# Side-chain recognition between a minibinder and a nuclear transport factor 2 family protein

The target, a nuclear transport factor 2 family protein from Gammaproteobacteria: MMKPTNWPRFSTLSPESSAIATAQAFIDAFNSQDHERLARTLNYPHTRLALGHFRTFDSAQESVAASTSAEPRLADEDWHHSVIAEIESVHVGADKVHLAMTVERCHENGMVYNTFDTLWIATFDQNHWGIKFRSSFLR

The starting 68-residue minibinder: QPPPKTQKQLLELLFTMEQLNWLERRAERRGGESGVRNIRLLKRLFASPKDGADADAAADADADAAAI

Folding the sequences together gives this model.
Amino acid sequence: MMKPTNWPRFSTLSPESSAIATAQAFIDAFNSQDHERLARTLNYPHTRLALGHFRTFDSAQESVAASTSAEPRLADEDWHHSVIAEIESVHVGADKVHLAMTVERCHENGMVYNTFDTLWIATFDQNHWGIKFRSSFLR
Amino acid sequence: QPPPKTQKQLLELLFTMEQLNWLERRAERRGGESGVRNIRLLKRLFASPKDGADADAAADADADAAAI
């Protein structure tokens, strides 16, 4: 049987490269405010730690709702985009990678107004690399 | 294995204490106070039986905006 030319292609990247690409896809989706694309960069259940508060999302629909509810707060900050300023794979396994990152929030003019120290964990679940856990702390 | 029932149990699937100790040493070498504080919070939560279920909806929205 001949494969369709548009069949989803499995990555041949290392776990490290796959995890980094997943984090980049997350940031790109977040910067576009494309909440459904953002939700597809996660693995579920997905756990987030921020402001001392854990939240677990069991589905893409929950992730979309959370991202939607965050829009007014981001607008209040005059957020325009986020940048990964540093990224390092600090623990690498075949299906789980820890990413230590520095993420900057920027206004439209490019001024960095918040910087976060972050730890994200990407996992390979059900033939999909996705962010399973993220934490962020404002400097 | 049954699915985790708490955020702590989910964290136990994602980290070992050895990995968290290594992350703490890395953060200390880099010199950032917030980075060290971040890892130490994770270590406390990893070791604690507590579940942080008390946040209200406004706190969730603020945390969602802060979470990237």

The site lay mostly on the target's strands, where nonpolar L49, F54, V90, L119, I121 and F133 mingled with H91, H98 and the acidic E86 and D117. The binder covered it with three helices, while its long tail reached target helix residues F26, I27 and F30.

All structures and effects came from comparing predicted interfaces, not from measurement. Each round mutated the incumbent, the best binder up to that point.

## 1. Position 15

With F to H at position 15, the predicted grip on the target was far looser. Binder F15, in the loop after helix 1, had nestled among target H98, L119, I121 and F133, whereas the variant could not be placed reliably. A smaller, polar ring probably suited this largely hydrophobic patch poorly.

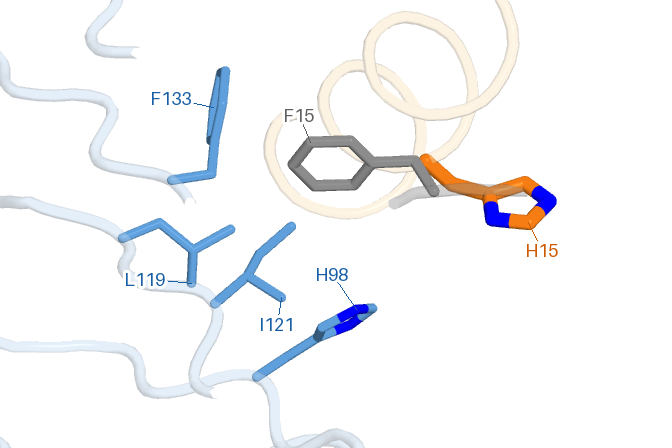
F to H at position 15, with the old side chain gray, the new one orange, and target H98, L119, I121 and F133 blue. Only one of the repeated predictions is pictured each time, with dashes for its possible hydrogen bonds; the text follows the consensus of the predictions, so the two can differ.

## 2. Position 45

Following L to M at position 45, the modeled complex was less stable. The leucine, in helix 3, had rested on target L49 and F54. Methionine is also nonpolar, so its flexibility or unbranched shape may have been the cost, but the pose was too uncertain to tell.

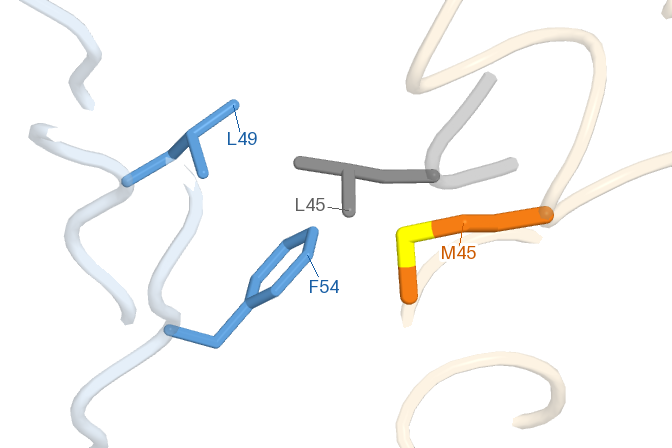
L to M at position 45, beside target L49 and F54.

## 3. Positions 19 and 30

The variant with Q to S at position 19 and R to L at position 30 was predicted to be severely compromised. In binder helix 2, Q19 had touched target H91 and R30 had formed a salt bridge with target E86. Serine has less reach and leucine no charge, so either could have contributed. No dependable pose emerged.

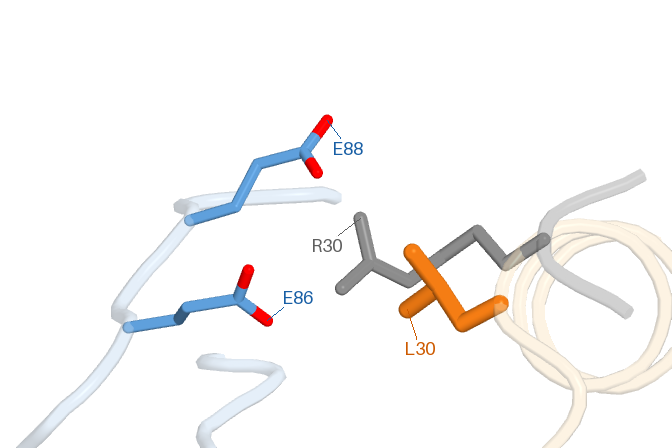
R to L at position 30, overlaid on the earlier pose, with target E86 and E88.

## 4. Positions 42 and 60

With L to D at position 42 and D to K at position 60, affinity was expected to fall sharply. Binder L42 had lain against target L49 and F133, and binder D60 had hydrogen-bonded to target H53. The variant's placement was unresolved. Burying a carboxylate among nonpolar groups was a plausible penalty, although the lysine's share was unknown.

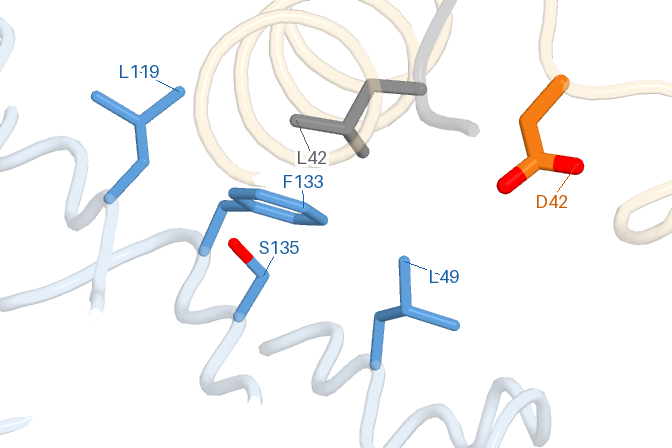
L to D at position 42, overlaid on the earlier pose, with target L49, L119, F133 and S135.

## 5. Position 60

D to T at position 60 was probably indistinguishable from the incumbent in predicted binding. The hydrogen bond to target H53 disappeared, as did a salt bridge between binder D64 and target R55, suggesting that these tail contacts mattered little. The starting design remained the incumbent.

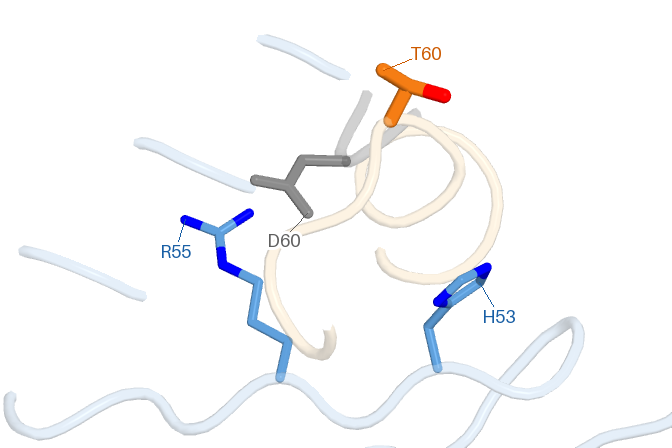
D to T at position 60, with target H53 and R55.

## 6. Positions 7 and 57

When Q to I at position 7 and A to V at position 57 were modeled, the complex was greatly stabilized, and both were carried forward. Binder I7, in helix 1, met target F54 as the glutamine had, while neither loop residue at position 57 made a lasting contact. Binder L42 also gained contact with F54, and binder L11 lost it. A hydrocarbon side chain plausibly suited that ring better than an amide, but this round did not separate the mutations.

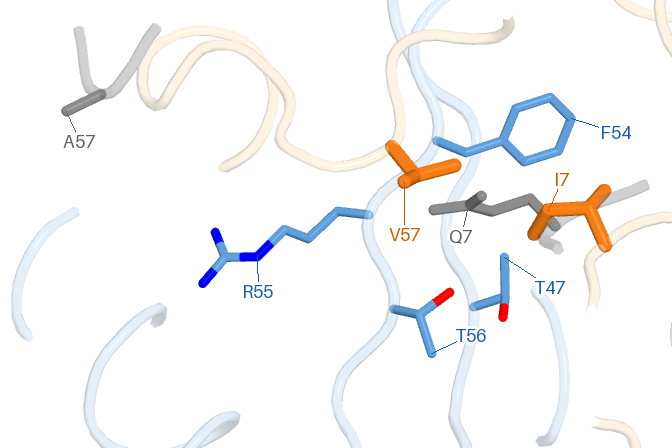
Q to I at position 7 and A to V at position 57, with target T47, F54, R55 and T56.

## 7. Positions 38 and 63

With N to Y at position 38 and A to V at position 63, the computed grip was much looser. In helix 3, the tyrosine traded target L49 for L51 and F137, hydrogen-bonding to the L51 backbone. In the tail, the valine only grazed target R48 and L51, where alanine had sat against A50. Binder L42 lost target F133, and salt bridges to target R48 and R73 broke, so the added bulk may have displaced neighboring contacts.

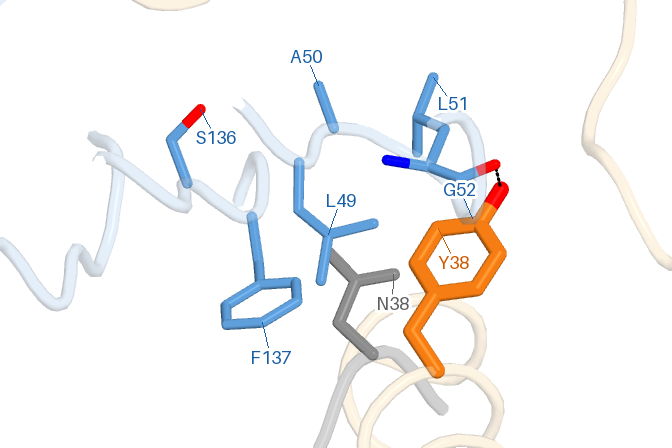
N to Y at position 38, with target L49, L51 and F137.

## 8. Positions 41 and 56

Following L to W at position 41 and D to H at position 56, the predicted complex was about equally stable, and neither was kept. The tryptophan spread from target G52 onto L49 and F54, and position 56 exchanged target H53 for T56 and D58. Losses elsewhere, including binder L42's contact with target F133, may have offset these gains.

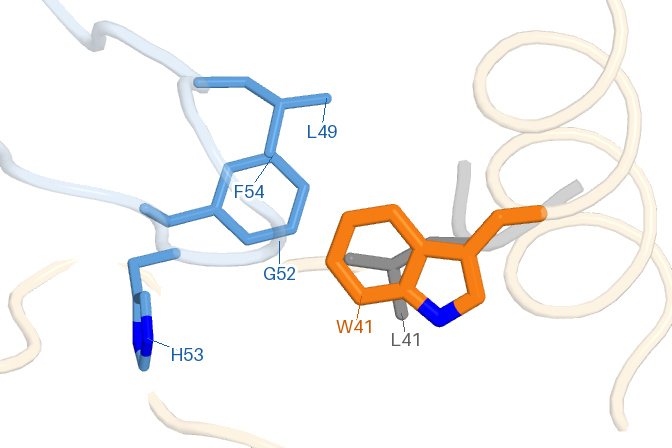
L to W at position 41, with target L49, G52, H53 and F54.

## 9. Positions 10 and 14

The variant with L to P at position 10 and L to G at position 14 behaved as a much poorer binder in the predictions. Binder L10 had touched target T47, while binder L14 had engaged target I121 and F133 and made backbone hydrogen bonds to target K96 and H98. No trustworthy pose remained. Proline and glycine both reduce nonpolar surface and could have destabilized helix 1.

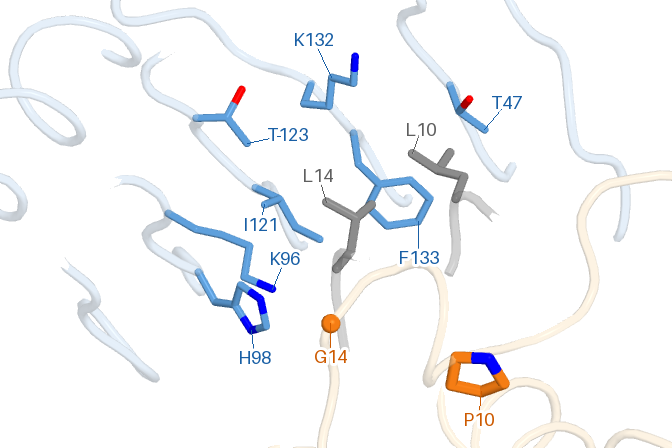
L to P at position 10 and L to G at position 14, with target T47, K96, H98, I121 and F133.

## 10. Position 42

With L to W at position 42, affinity was predicted to drop steeply. The leucine had fitted between target L49, F54 and F133, and the variant had no convincing placement. The rigid indole was probably too large for that space.

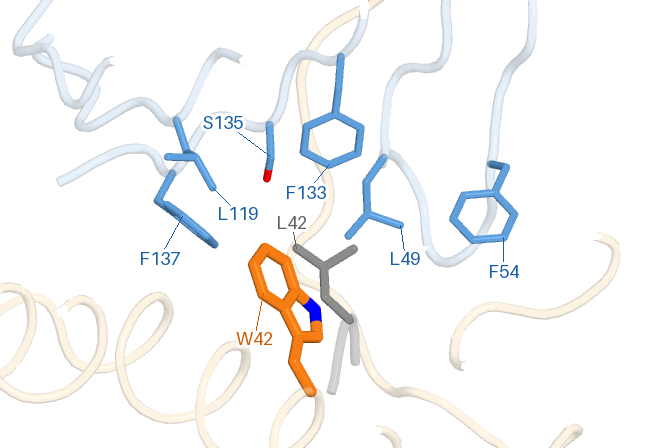
L to W at position 42, with target L49, F54 and F133.

## 11. Position 45

L to I at position 45 was computed to be probably tighter than the incumbent, and it was retained. Both side chains touched target F54, so the contacts did not explain the gain. Given methionine's poorer showing, shape seemed to matter beyond hydrophobicity.

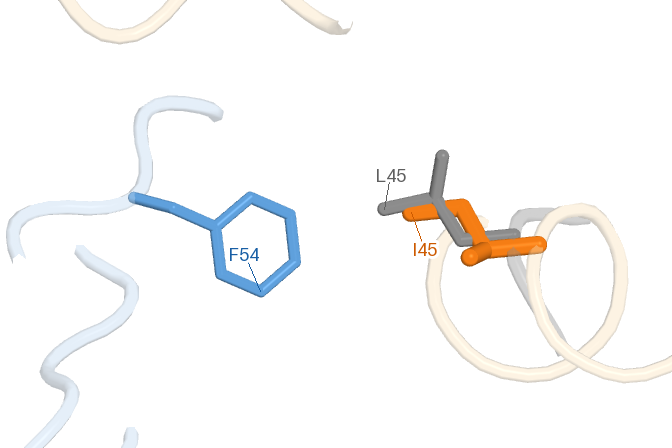
L to I at position 45, beside target F54.

## 12. Position 23

When L to W at position 23 was modeled, the complex was stabilized, and this variant became the incumbent. The leucine, in helix 2, had reached only target L119. Tryptophan also covered target V90, L99 and A100 and hydrogen-bonded to H98. Its broad ring and polar NH apparently suited this mixed surface, despite a lost salt bridge between binder R26 and target E88.

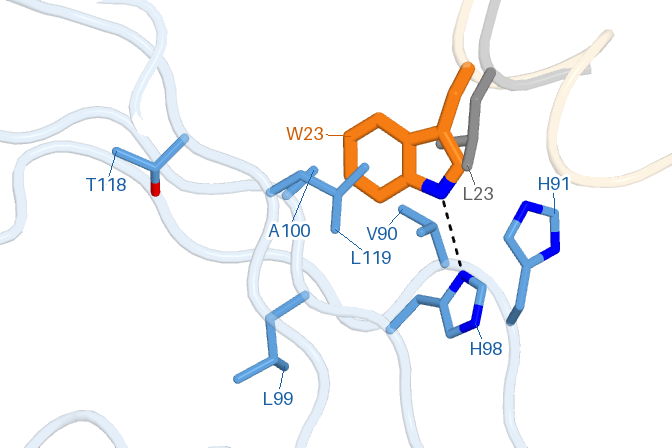
L to W at position 23, with target V90, H98, L99, A100 and L119.

## 13. Positions 59 and 62

With A to K at position 59 and D to E at position 62, the predicted grip was essentially unchanged, and the incumbent stood. Position 59 lost target R55, while position 62 went from brushing target A50 and L51 to a backbone hydrogen bond with target R73. The tail again seemed able to rearrange cheaply.

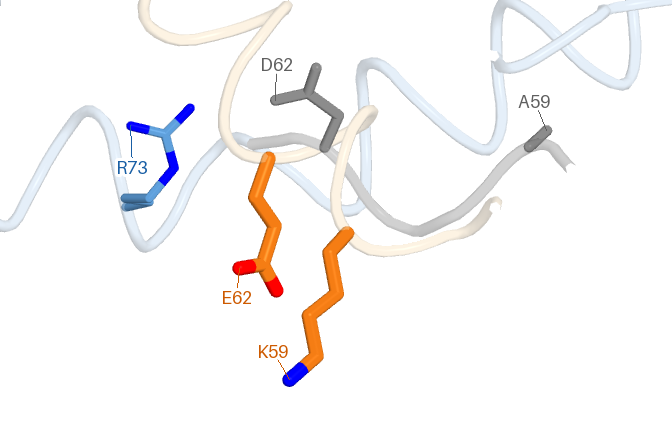
A to K at position 59 and D to E at position 62, with target R73 and the old binder overlaid on the new pose.

## 14. Positions 19 and 23

Following Q to H at position 19 and W to T at position 23, the modeled complex was far less stable. The histidine hydrogen-bonded to target H98 but lacked the glutamine's contact with target H91. Threonine scarcely reached target L119 and gave up the tryptophan's other contacts. That loss was the likelier cause, though it was not tested alone.

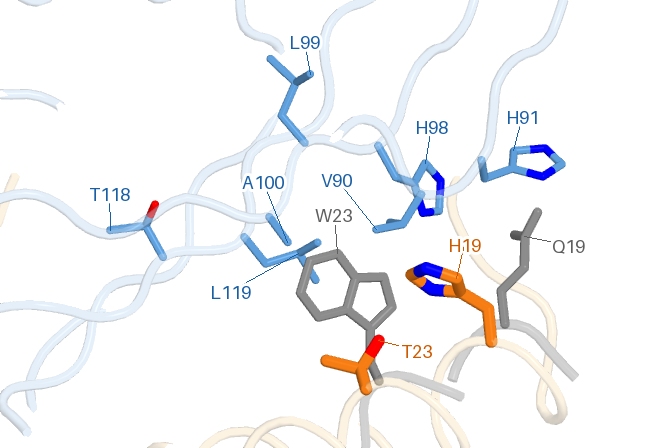
Q to H at position 19 and W to T at position 23, with target V90, H91, H98 and L119.

## 15. Position 42

The variant with L to M at position 42 was predicted to bind about as well as the incumbent, and was not adopted. Methionine kept target L49 and F133 but lost F54. Being nonpolar and close to leucine in size, it presumably fitted where aspartate and tryptophan had not.

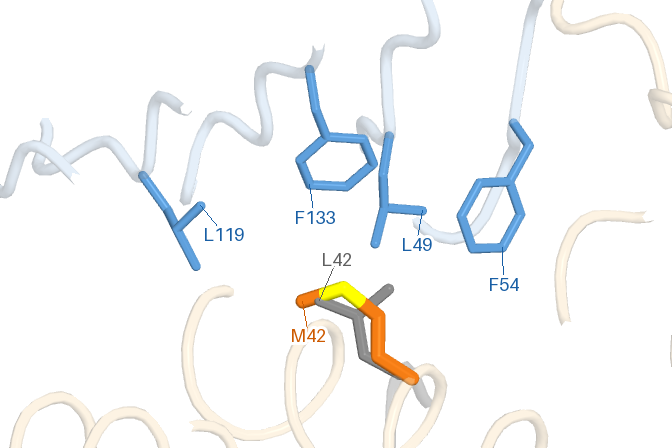
L to M at position 42, with target L49, F54, L119 and F133.

## 16. Positions 10 and 57

With L to I at position 10 and V to A at position 57, affinity was expected to hold roughly steady, and the incumbent stayed. Isoleucine only skimmed target T47 and T56, where leucine had pressed on T47. Alanine retained just a trace of valine's contact, by then with target H53 and F54. Neither contact appeared critical.

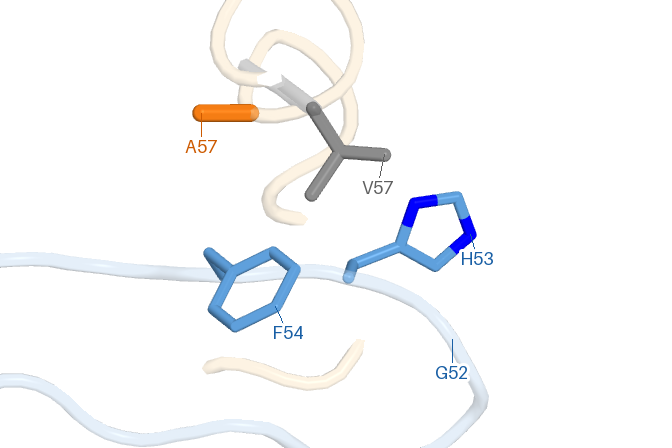
V to A at position 57, with target G52, H53 and F54.

## 17. Position 10

L to I at position 10 alone was probably no different from the incumbent in predicted binding, and was set aside. Contact with target T47 again thinned, and binder I68 lost target I27, V103 and W120. Comparison with round 16 suggested that binder V57 added little, pointing indirectly to binder I7 for the gain in round 6.

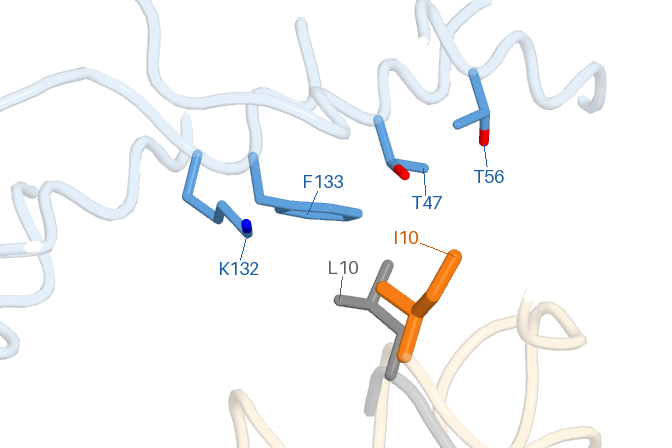
L to I at position 10, with target T47, T56, K132 and F133.

## The best design and the target's preferences

The best design came from round 12: QPPPKTIKQLLELLFTMEQLNWWERRAERRGGESGVRNIRLLKRIFASPKDGADADVAADADADAAAI

It combined Q to I at position 7, L to W at position 23, L to I at position 45 and A to V at position 57. Its interface was confidently modeled, and its predicted binding was far better than the starting design's.

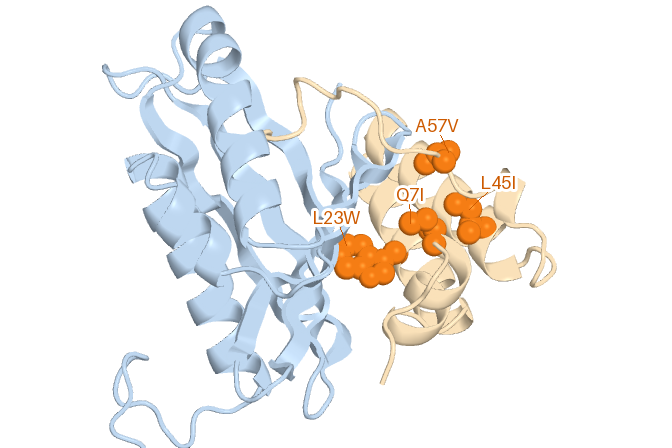
The whole final complex, with the target pale blue, the binder pale orange and side chains that differ from the start as orange spheres.

The predictions favored closely fitted nonpolar side chains against the target's strands. On the binder, these were isoleucines at positions 7 and 45 against target F54, phenylalanine at 15 by target I121 and F133, tryptophan at 23 by target H98 and L119, and leucine or methionine at 42. They also favored keeping binder L14, Q19, R30 and N38, though that evidence came only from paired mutations. Tail positions 56, 57, 59, 60 and 62 each tolerated a change.

They disfavored histidine at 15, methionine at 45 and tryptophan at 42. Paired mutations also cautioned against an acidic residue at 42, a small one at 23, added bulk at 38 and 63 together, and helix-breaking residues in helix 1.